# A helical minibinder on an Ignisphaera decarboxylase domain

The binder covered two helices and their neighbouring loops on an orotidine 5'-phosphate decarboxylase domain-containing protein from Ignisphaera. This surface held a small nonpolar patch bordered by acidic side chains, with the target's N-terminus at one end.

Target sequence: MVKFMGELFKEASKQPLLQIALDFIDLKKALEIASITINAGAHIIELGTPLIKSHGLQALLALKEVLKNQLIVADLKAIDALELEFTPFARHGAHAVTLLSFIDEDILEDAISLCRELNVDLIIDLIHQRDPVEKALRFADMGVNIVSVHIGVDVQRKRNISVKQLLKEVEEIAGTGIIVAVAGGIKPKDVRQFVEHGAKIVIIGSAITKHEDPYQATVEALEGLRAL

Starting binder, a 79-residue miniprotein: MLVDFSKISPETAEAELKAAAKRLTEGAFAGIVSKEELLEQAKEALKYMEKHGITDSNSPLGRRARIFIVYLRNVARNL

Structure prediction before any mutation:
């Protein structure tokens, strides 16, 4: 059986990508910011969970009107009713959907099969896992291709956790050969260090979307994707 | 190209497994290393861990060896 490799997986395998998380409830504002970051060269636009909860499929349909060639991630953070939740987004052009990691493994196997049928990449969101590396090792062994690590950089600084520990986790997960997306309080200046440790997708929300100059913040983040 | 685990010392194993992962990947995508050879390498890595009393959760070498095993299975799955 030929392994399914969706478009997001293929593009992230070629080079590190910048994903802009639209964590808004105001759809008009989300689209305005999306247009700015698209014009600056962002690779991926994420329909944030709050946007999806407020607008559903209409958020996807509206986003498609402002895209050029960007990939779309629907950050559904699904946990149940996966066919019902994934199918509308996959069929209307989302390139990837997100699933929370707090599920039984037989349900994960079903999710992998469903996303193959829908021709959409599955992202397992490891938010709130105490040992994300152990989970990613198990999930990679089950055939998961993409995981996201939710790294609350500001929260971890408050708890005096070493940035080196966070980077080591990214490096270890990337060592399994799956795509690692990093999220959670990431700023444009942080991008290079995560990429250097093997992140293939860097997710930035408010540090770009609420920046006084989102265009320039996006350009700064894109420069961080490049090797020095 | 293939790792000879009889020649790996515990002191250098972590660095050797990281390098081997890169080498085997290049060989696999070039068609030089087969799916079956990758899976056999994963089995030999597991035997190496058992021989040396290494577990995934009790040492940095154990974690590295598990990453190597999962990596090879993942590459084999993608061929």
């Amino acid at each position: 059986m030929v392994k399914f490799m969706g478009e997001l997986f293929k593009e992230a395998s070629k080079q590190p990508l910048l994903q802009i998380a639209l964590d808004f409830i105001d759809l008009k504002k989300a689209l305005e910011i999306a247009s700015i970051t698209i014009n600056a060269g962002a690779h991926i636009i994420e329909l944030g969970t709050p946007l999806i909860k407020s607008h559903g499929l209409q958020a996807l349909l509206a986003l498609k009107e402002v895209l050029k060639n960007q990939l779309i991630v629907a950050d559904l953070k699904a946990i149940d009713a996966l066919e019902l939740e994934f199918t509308p987004f996959a069929r209307h052009g989302a390139h990837a959907v997100t699933l929370l990691s707090f599920i039984d493994e037989d349900i994960l196997e079903d999710a992998i099969s469903l996303c193959r049928e829908l021709n959409v990449d599955l992202i397992i969101d490891l938010i709130h896992q105490r040992d994300p590396v152990e989970k990613a090792l198990r999930f990679a062994d089950m055939g998961v291709n993409i995981v996201s690590v939710h790294i609350g950089v500001d929260v971890q600084r408050k708890r005096n956790i070493s940035v080196k520990q966070l980077l080591k986790e990214v490096e270890e997960i990337a060592g399994t050969g799956i795509i690692v997306a990093v999220a959670g309080g990431i700023k444009p200046k942080d991008v290079r260090q995560f990429v250097e440790h093997g992140a293939k997708i860097v997710i930035i929300g408010s540090a770009i979307t609420k920046h006084e100059d989102p265009y320039q913040a996006t350009v700064e983040a894109l420069e961080g994707l490049r090797a020095l | 190209m293939l790792v000879d685990f009889s020649k790996i010392s515990p002191e250098t194993a972590e660095a050797e497994l990281k390098a081997a992962a890169k080498r085997l990947t290049e060989g696999a995508f070039a068609g030089i290393v087969s799916k079956e050879e990758l899976l056999e390498q994963a089995k030999e890595a597991l035997k190496y861990m058992e021989k040396h009393g290494i577990t995934d959760s009790n040492s940095p070498l154990g974690r590295r060896a598990r990453i190597f095993i999962v990596y090879l299975r993942n590459v084999a799955r993608n061929l």

Each effect was inferred by comparing predicted complexes, so structures and outcomes alike were computed, not measured. Every variant was made from the working design, the best binder up to that point, and compared with it.

## The middle of the binder's third helix

The first variant changed isoleucine 67 to glutamine. Predicted binding was greatly diminished. Ile67 had rested against target Leu137, Glu172 and Gly175, whereas the variant had no reliable placement on the target. A polar amide was probably a poor substitute for a branched hydrocarbon beside the leucine.

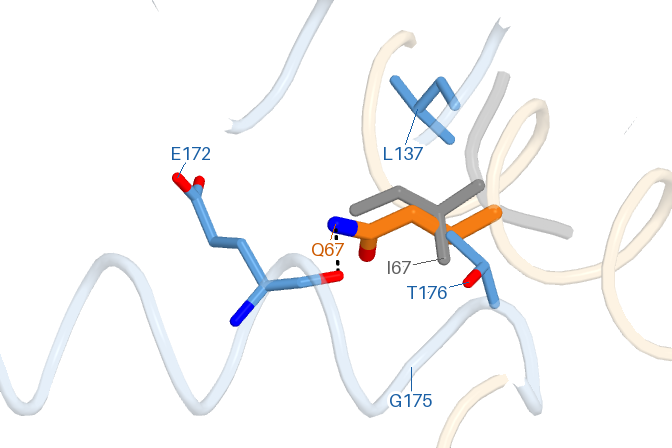
Isoleucine 67 to glutamine beside target Leu137, Glu172, Gly175 and Thr176, with the old side chain gray, the new one orange and target residues blue. Throughout, dashed lines are the polar contacts of just the one model drawn; some don't hold up in repeat predictions, and the text doesn't count them.

Within the same helix, changing arginine 73 to glutamine sharply decreased predicted affinity. Arg73 had formed a salt bridge with target Asp141, and without it no convincing complex emerged. Glutamine can donate hydrogen bonds but is shorter and uncharged, which suggested that the ion pair mattered.

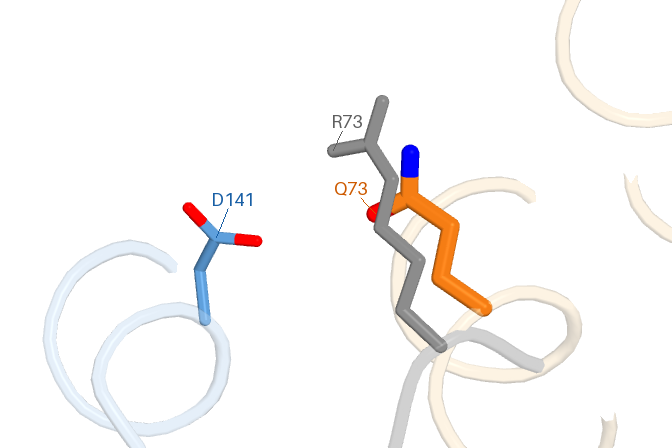
Arginine 73 to glutamine, with target Asp141.

With arginine 63 changed to lysine, isoleucine 67 to tyrosine and tyrosine 71 to threonine, the binder was expected to bind far less strongly. Arg63 had paired with target Asp131 and Glu172 and leaned on Val133, while Tyr71 had covered target Thr176 and Gly177. The variant's position was uncertain. Lysine kept the charge, but a bulky ring replaced Ile67 and a short side chain replaced Tyr71, and their effects could not be separated.

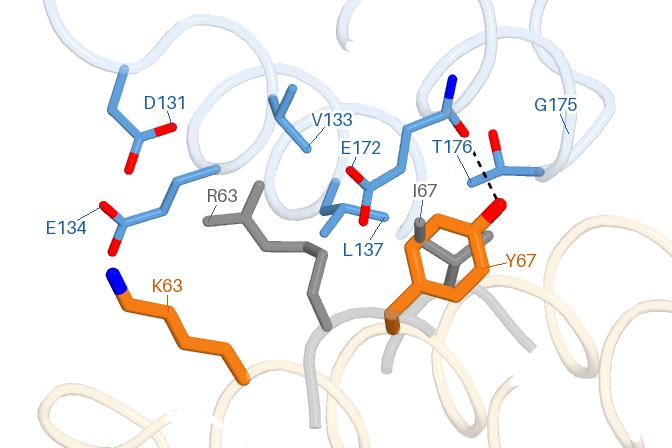
Isoleucine 67 to tyrosine and arginine 63 to lysine, among target residues including Asp131, Leu137 and Glu172.

Combining aspartate 56 to asparagine, valine 70 to methionine and arginine 73 to tyrosine was computed to be highly unfavorable. Binder Asp56, in a loop, had lain near the like charge of target Glu134, and Val70 had nestled among target Leu137, Ala140, Asp141 and Thr176. No dependable binding mode remained. Any relief of repulsion may have been outweighed by losing the Arg73 salt bridge or by crowding from methionine.

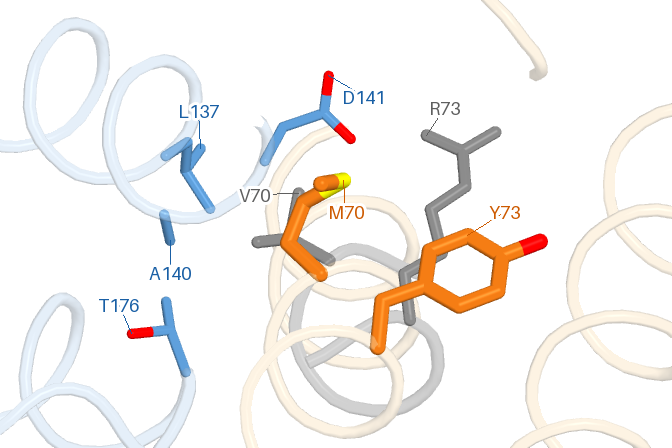
Valine 70 to methionine and arginine 73 to tyrosine, with target Leu137, Ala140, Asp141 and Thr176.

A variant carrying lysine 51 to glutamate, isoleucine 67 to arginine and tyrosine 71 to leucine was predicted to lose much of its affinity. Lys51, on the binder's second helix, had made no lasting contact with the target. The other mutations put a charge beside target Leu137 and removed the ring over Thr176. Either might explain why the variant could not be placed with confidence.

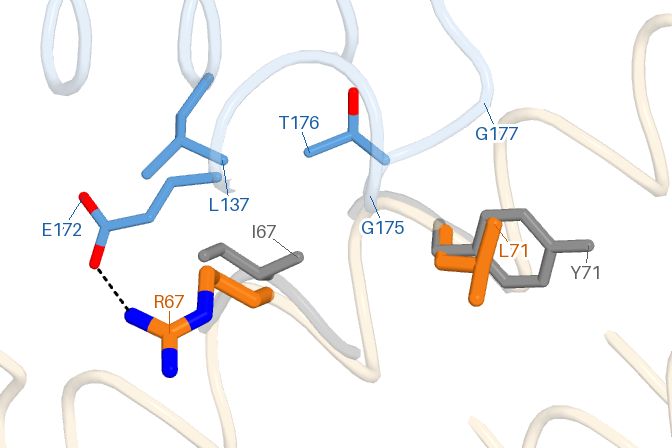
Isoleucine 67 to arginine and tyrosine 71 to leucine, with target Leu137, Glu172 and Gly175 to Gly177.

Valine 70 to threonine was examined next. Modelled binding was essentially unaffected. Thr70 kept the contacts with target Leu137 and Thr176 but lost those with Ala140 and Asp141. Elsewhere, binder Glu14 and Arg64 came near like charges, target Glu171 and Lys168 respectively. Threonine's valine-like shape probably made its hydroxyl tolerable, but the starting sequence remained the working design.

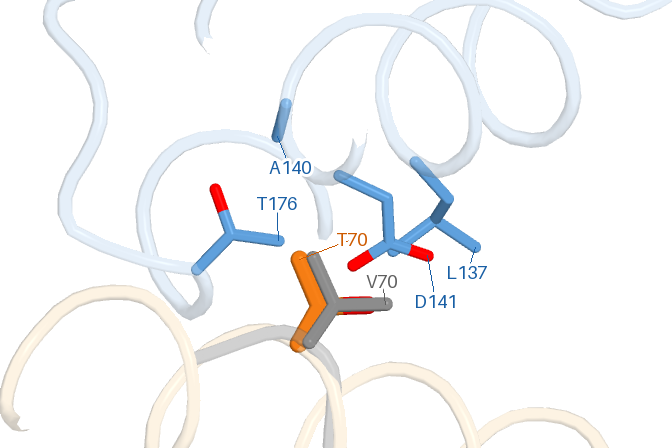
Valine 70 to threonine, with target Leu137, Ala140, Asp141 and Thr176.

## The binder's C-terminal turns and the target's loops

Near the end of the third helix, changing asparagine 78 to serine increased predicted affinity. Asn78 had lain against target Lys3 and hydrogen-bonded to it, whereas Ser78 only grazed it, and binder Glu14 approached the like charge of target Glu171. These contacts did not explain the gain, although the smaller side chain may have let neighbouring binder residues reach Lys3. Ser78 entered the working design.

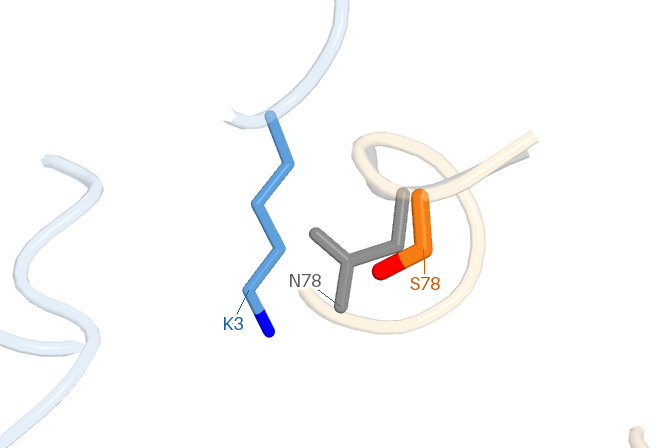
Asparagine 78 to serine, with target Lys3.

With valine 70 changed to phenylalanine, serine 78 to tyrosine and leucine 79 to methionine, the binder was expected to bind much more weakly. Val70 had fitted against target Leu137, Ala140 and Thr176, Ser78 had brushed Lys3, and the terminal Leu79 had had no consistent partner. The variant found no clear seat on the target, perhaps because two large rings replaced small side chains.

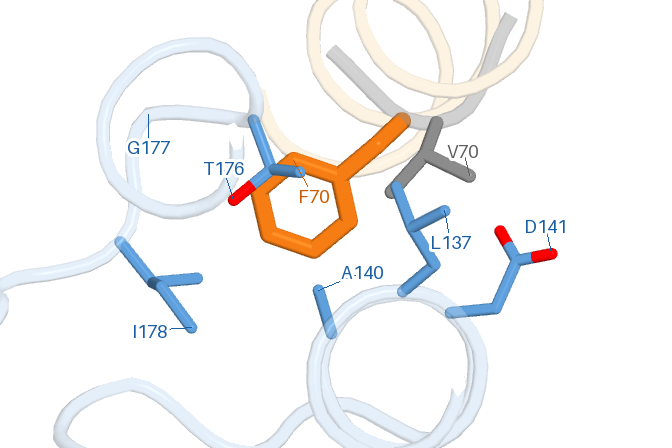
Valine 70 to phenylalanine, overlaid on the earlier design's pose, with target residues including Leu137, Ala140 and Thr176.

Asparagine 74 to leucine, late in the third helix, was strongly unfavorable in the prediction. Asn74 had hydrogen-bonded to target Lys3 and to the backbone of Thr176 and Gly177. Leucine is similar in size, but its side chain can make none of these bonds, a likely reason that no well-defined complex was obtained.

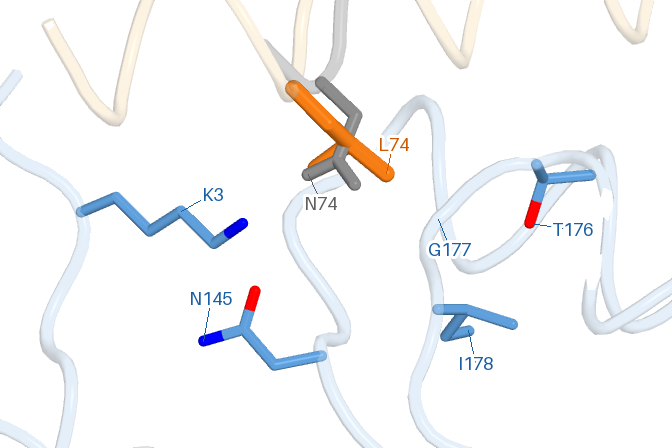
Asparagine 74 to leucine, with target Lys3, Asn145, Thr176, Gly177 and Ile178.

The variant with glutamate 14 to asparagine, valine 70 to asparagine and arginine 77 to tyrosine suffered a large loss of computed affinity. Glu14, on the binder's first helix, had sat near target Glu171. Arg77 had hydrogen-bonded to the backbone of target Ala140 and Asp141, rested on Asp141 and made a main-chain bond with Lys3. The new arrangement was unresolved. Losing arginine's hydrogen-bond donors, or putting an amide in Val70's nonpolar site, may have outweighed removal of a repulsion.

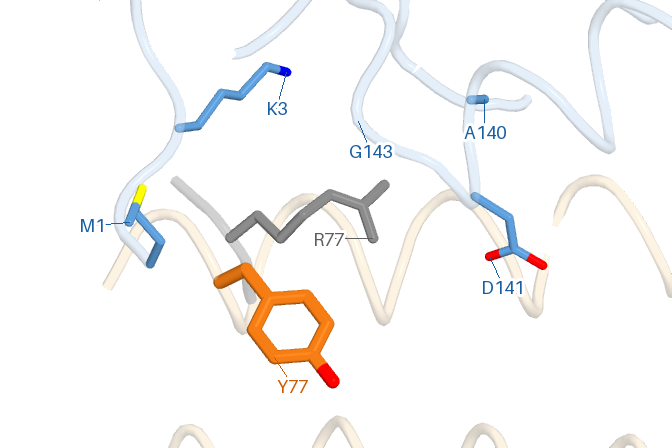
Arginine 77 to tyrosine, overlaid on the earlier design's pose, with target Met1, Lys3, Ala140, Asp141 and Gly143.

## The acidic rim

Arginine 66 to valine was examined in the first half of the third helix. Predicted binding was greatly reduced. Arg66 had both formed a salt bridge with target Glu134 and lain along Leu137. Val66 kept only the leucine contact, and binder Val70 lost its own contact with Leu137. Binder Glu14 and Asp56 also left their like-charged neighbours, but this apparently did not compensate for the missing ion pair and looser packing.

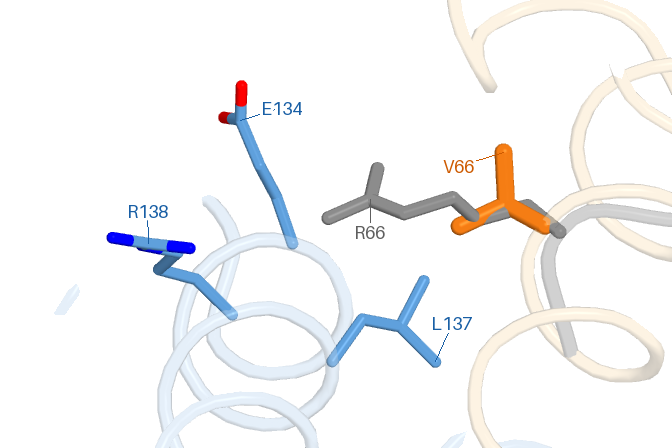
Arginine 66 to valine, with target Glu134, Leu137 and Arg138.

Two residues earlier, changing arginine 64 to alanine decreased predicted affinity. Arg64 had only skimmed target Glu172, and Ala64 made no persistent contact. Binder Asp56 also ceased to lie near target Glu134. So slight a lost contact hardly explained the result, though a longer polar side chain may have suited this charged edge.

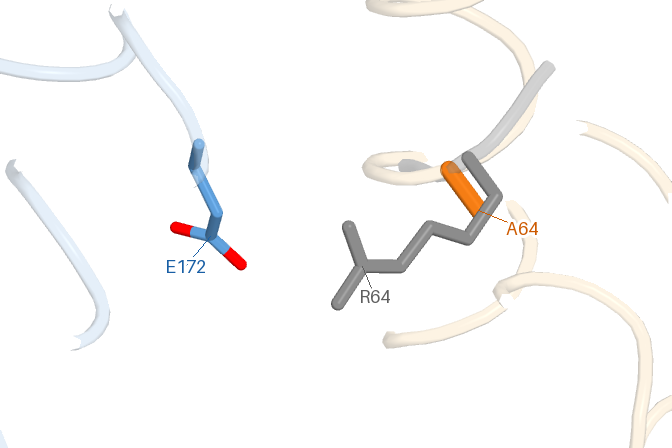
Arginine 64 to alanine, with target Glu172.

## The length of the third helix

With arginine 64 changed to glutamine, tyrosine 71 to phenylalanine and valine 75 to leucine, the binder was expected to bind more strongly. Gln64 lightly touched target Glu172, as arginine had, and also Lys168. Phe71 stayed on target Thr176 but gave up the Gly177 contact, while residue 75 had no regular partner before or after. Less positive charge near Lys168, a less polar ring or leucine's greater helix propensity could each have helped, but none was tested alone. All three mutations joined the working design.

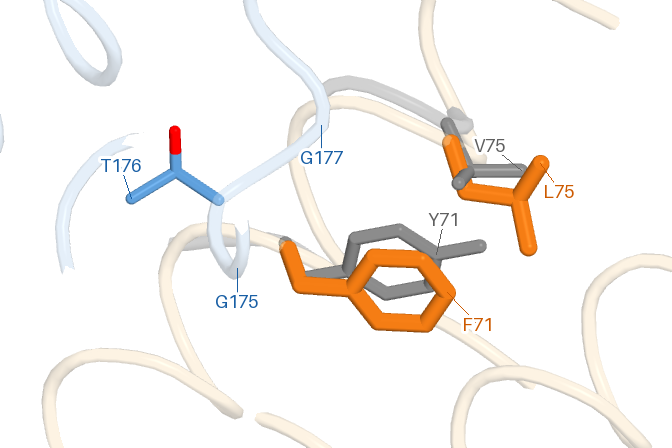
Tyrosine 71 to phenylalanine and valine 75 to leucine, with target Gly175, Thr176 and Gly177.

Arginine 73 to histidine was computed to be very unfavorable. The salt bridge to target Asp141 gave way to a complex with no trustworthy geometry. Histidine is shorter and mostly neutral at physiological pH, so, like glutamine and tyrosine, it probably could not replace the ion pair.

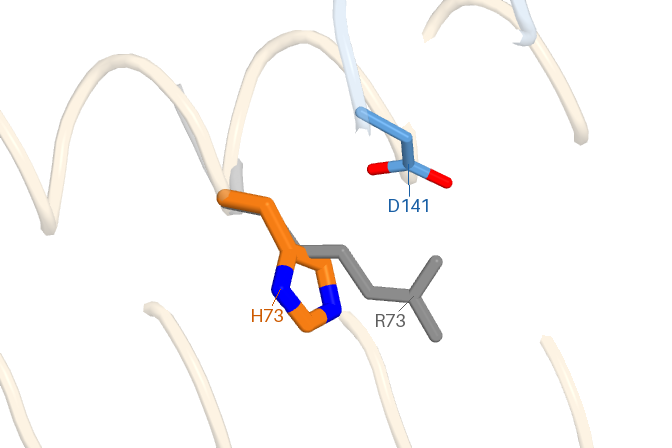
Arginine 73 to histidine, overlaid on the earlier design's pose, with target Asp141.

The variant with isoleucine 67 to arginine, this time alone, lost much of its predicted affinity. Isoleucine's packing against target Leu137, Glu172 and Gly175 was replaced by no definite arrangement. Although Glu172 offered an opposite charge, the site appeared to prefer a compact hydrocarbon, consistent with the glutamine and tyrosine variants.

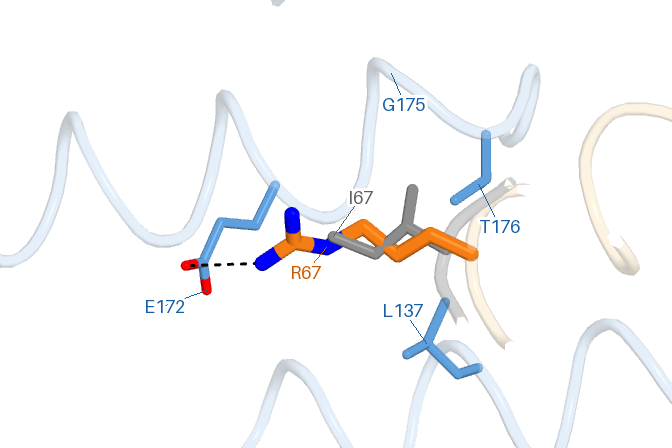
Isoleucine 67 to arginine, with target Leu137, Glu172, Gly175 and Thr176.

Arginine 63 to histidine, arginine 77 to lysine and leucine 79 to glutamate were examined together. Modelled binding was severely diminished. Arg63 had lain against target Glu172 in a salt bridge, Arg77 had bonded to the backbone of target Lys3 and Ala140, and Leu79 had had no stable contact. The variant's placement was unreliable. Histidine likely forfeited the ion pair and lysine offered fewer hydrogen-bond donors, but the cause could not be assigned.

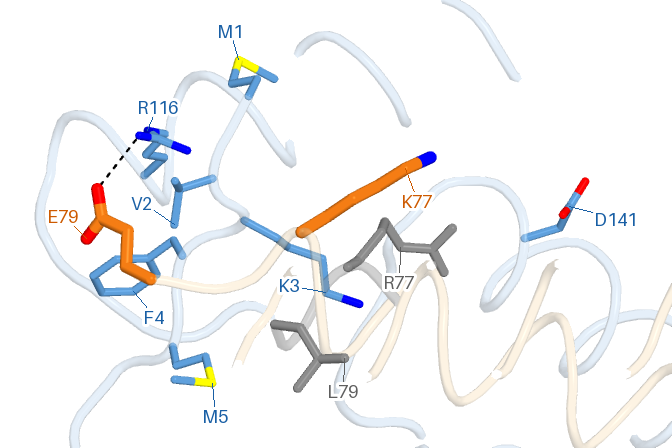
Arginine 77 to lysine and leucine 79 to glutamate, with target Met1 to Met5, Arg116 and Asp141.

## The whole interface

The best design carried Gln64, Phe71, Leu75 and Ser78. It was predicted to bind far better than the starting binder, with a confidently modelled interface in which Ser78 now hydrogen-bonded to target Lys3.

Final sequence: MLVDFSKISPETAEAELKAAAKRLTEGAFAGIVSKEELLEQAKEALKYMEKHGITDSNSPLGRQARIFIVFLRNLARSL

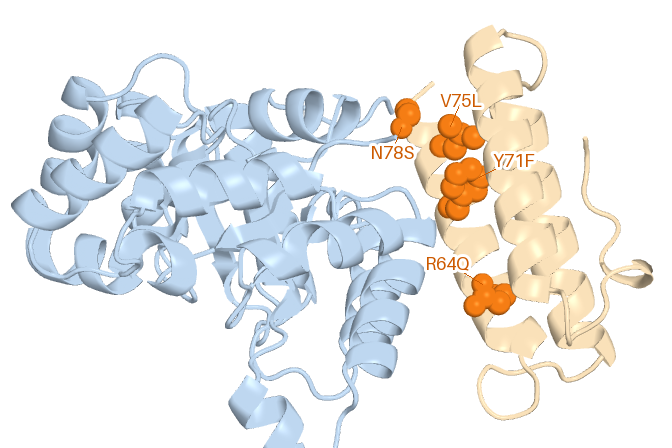
The final complex, with the target pale blue, the binder pale orange and side chains that differ from the start as orange spheres.

The predictions favored a helix with a compact nonpolar centre: isoleucine at binder position 67 against target Leu137 and Gly175, and a small branched residue at 70 against Ala140 and Thr176. Both preferred designs had an aromatic ring at 71 over target Thr176. Around this centre, the predictions favored Arg66 and Arg73 paired with target Glu134 and Asp141, Asn74 bonded to target Lys3 and the Thr176–Gly177 backbone, and serine over asparagine at 78.

The best design also retained salt bridges from binder Arg63, Lys18 and Glu14 to target Glu172, Glu171 and Lys168 respectively, along with the backbone bonds of Arg77, though none was tested in isolation. The changes to avoid, by these predictions, were polar or charged residues at 67, loss of the arginine at 66 or 73, a nonpolar residue at 74 and truncation to alanine at 64. Larger side chains at 70 were also suspect, but had been tried only alongside other mutations.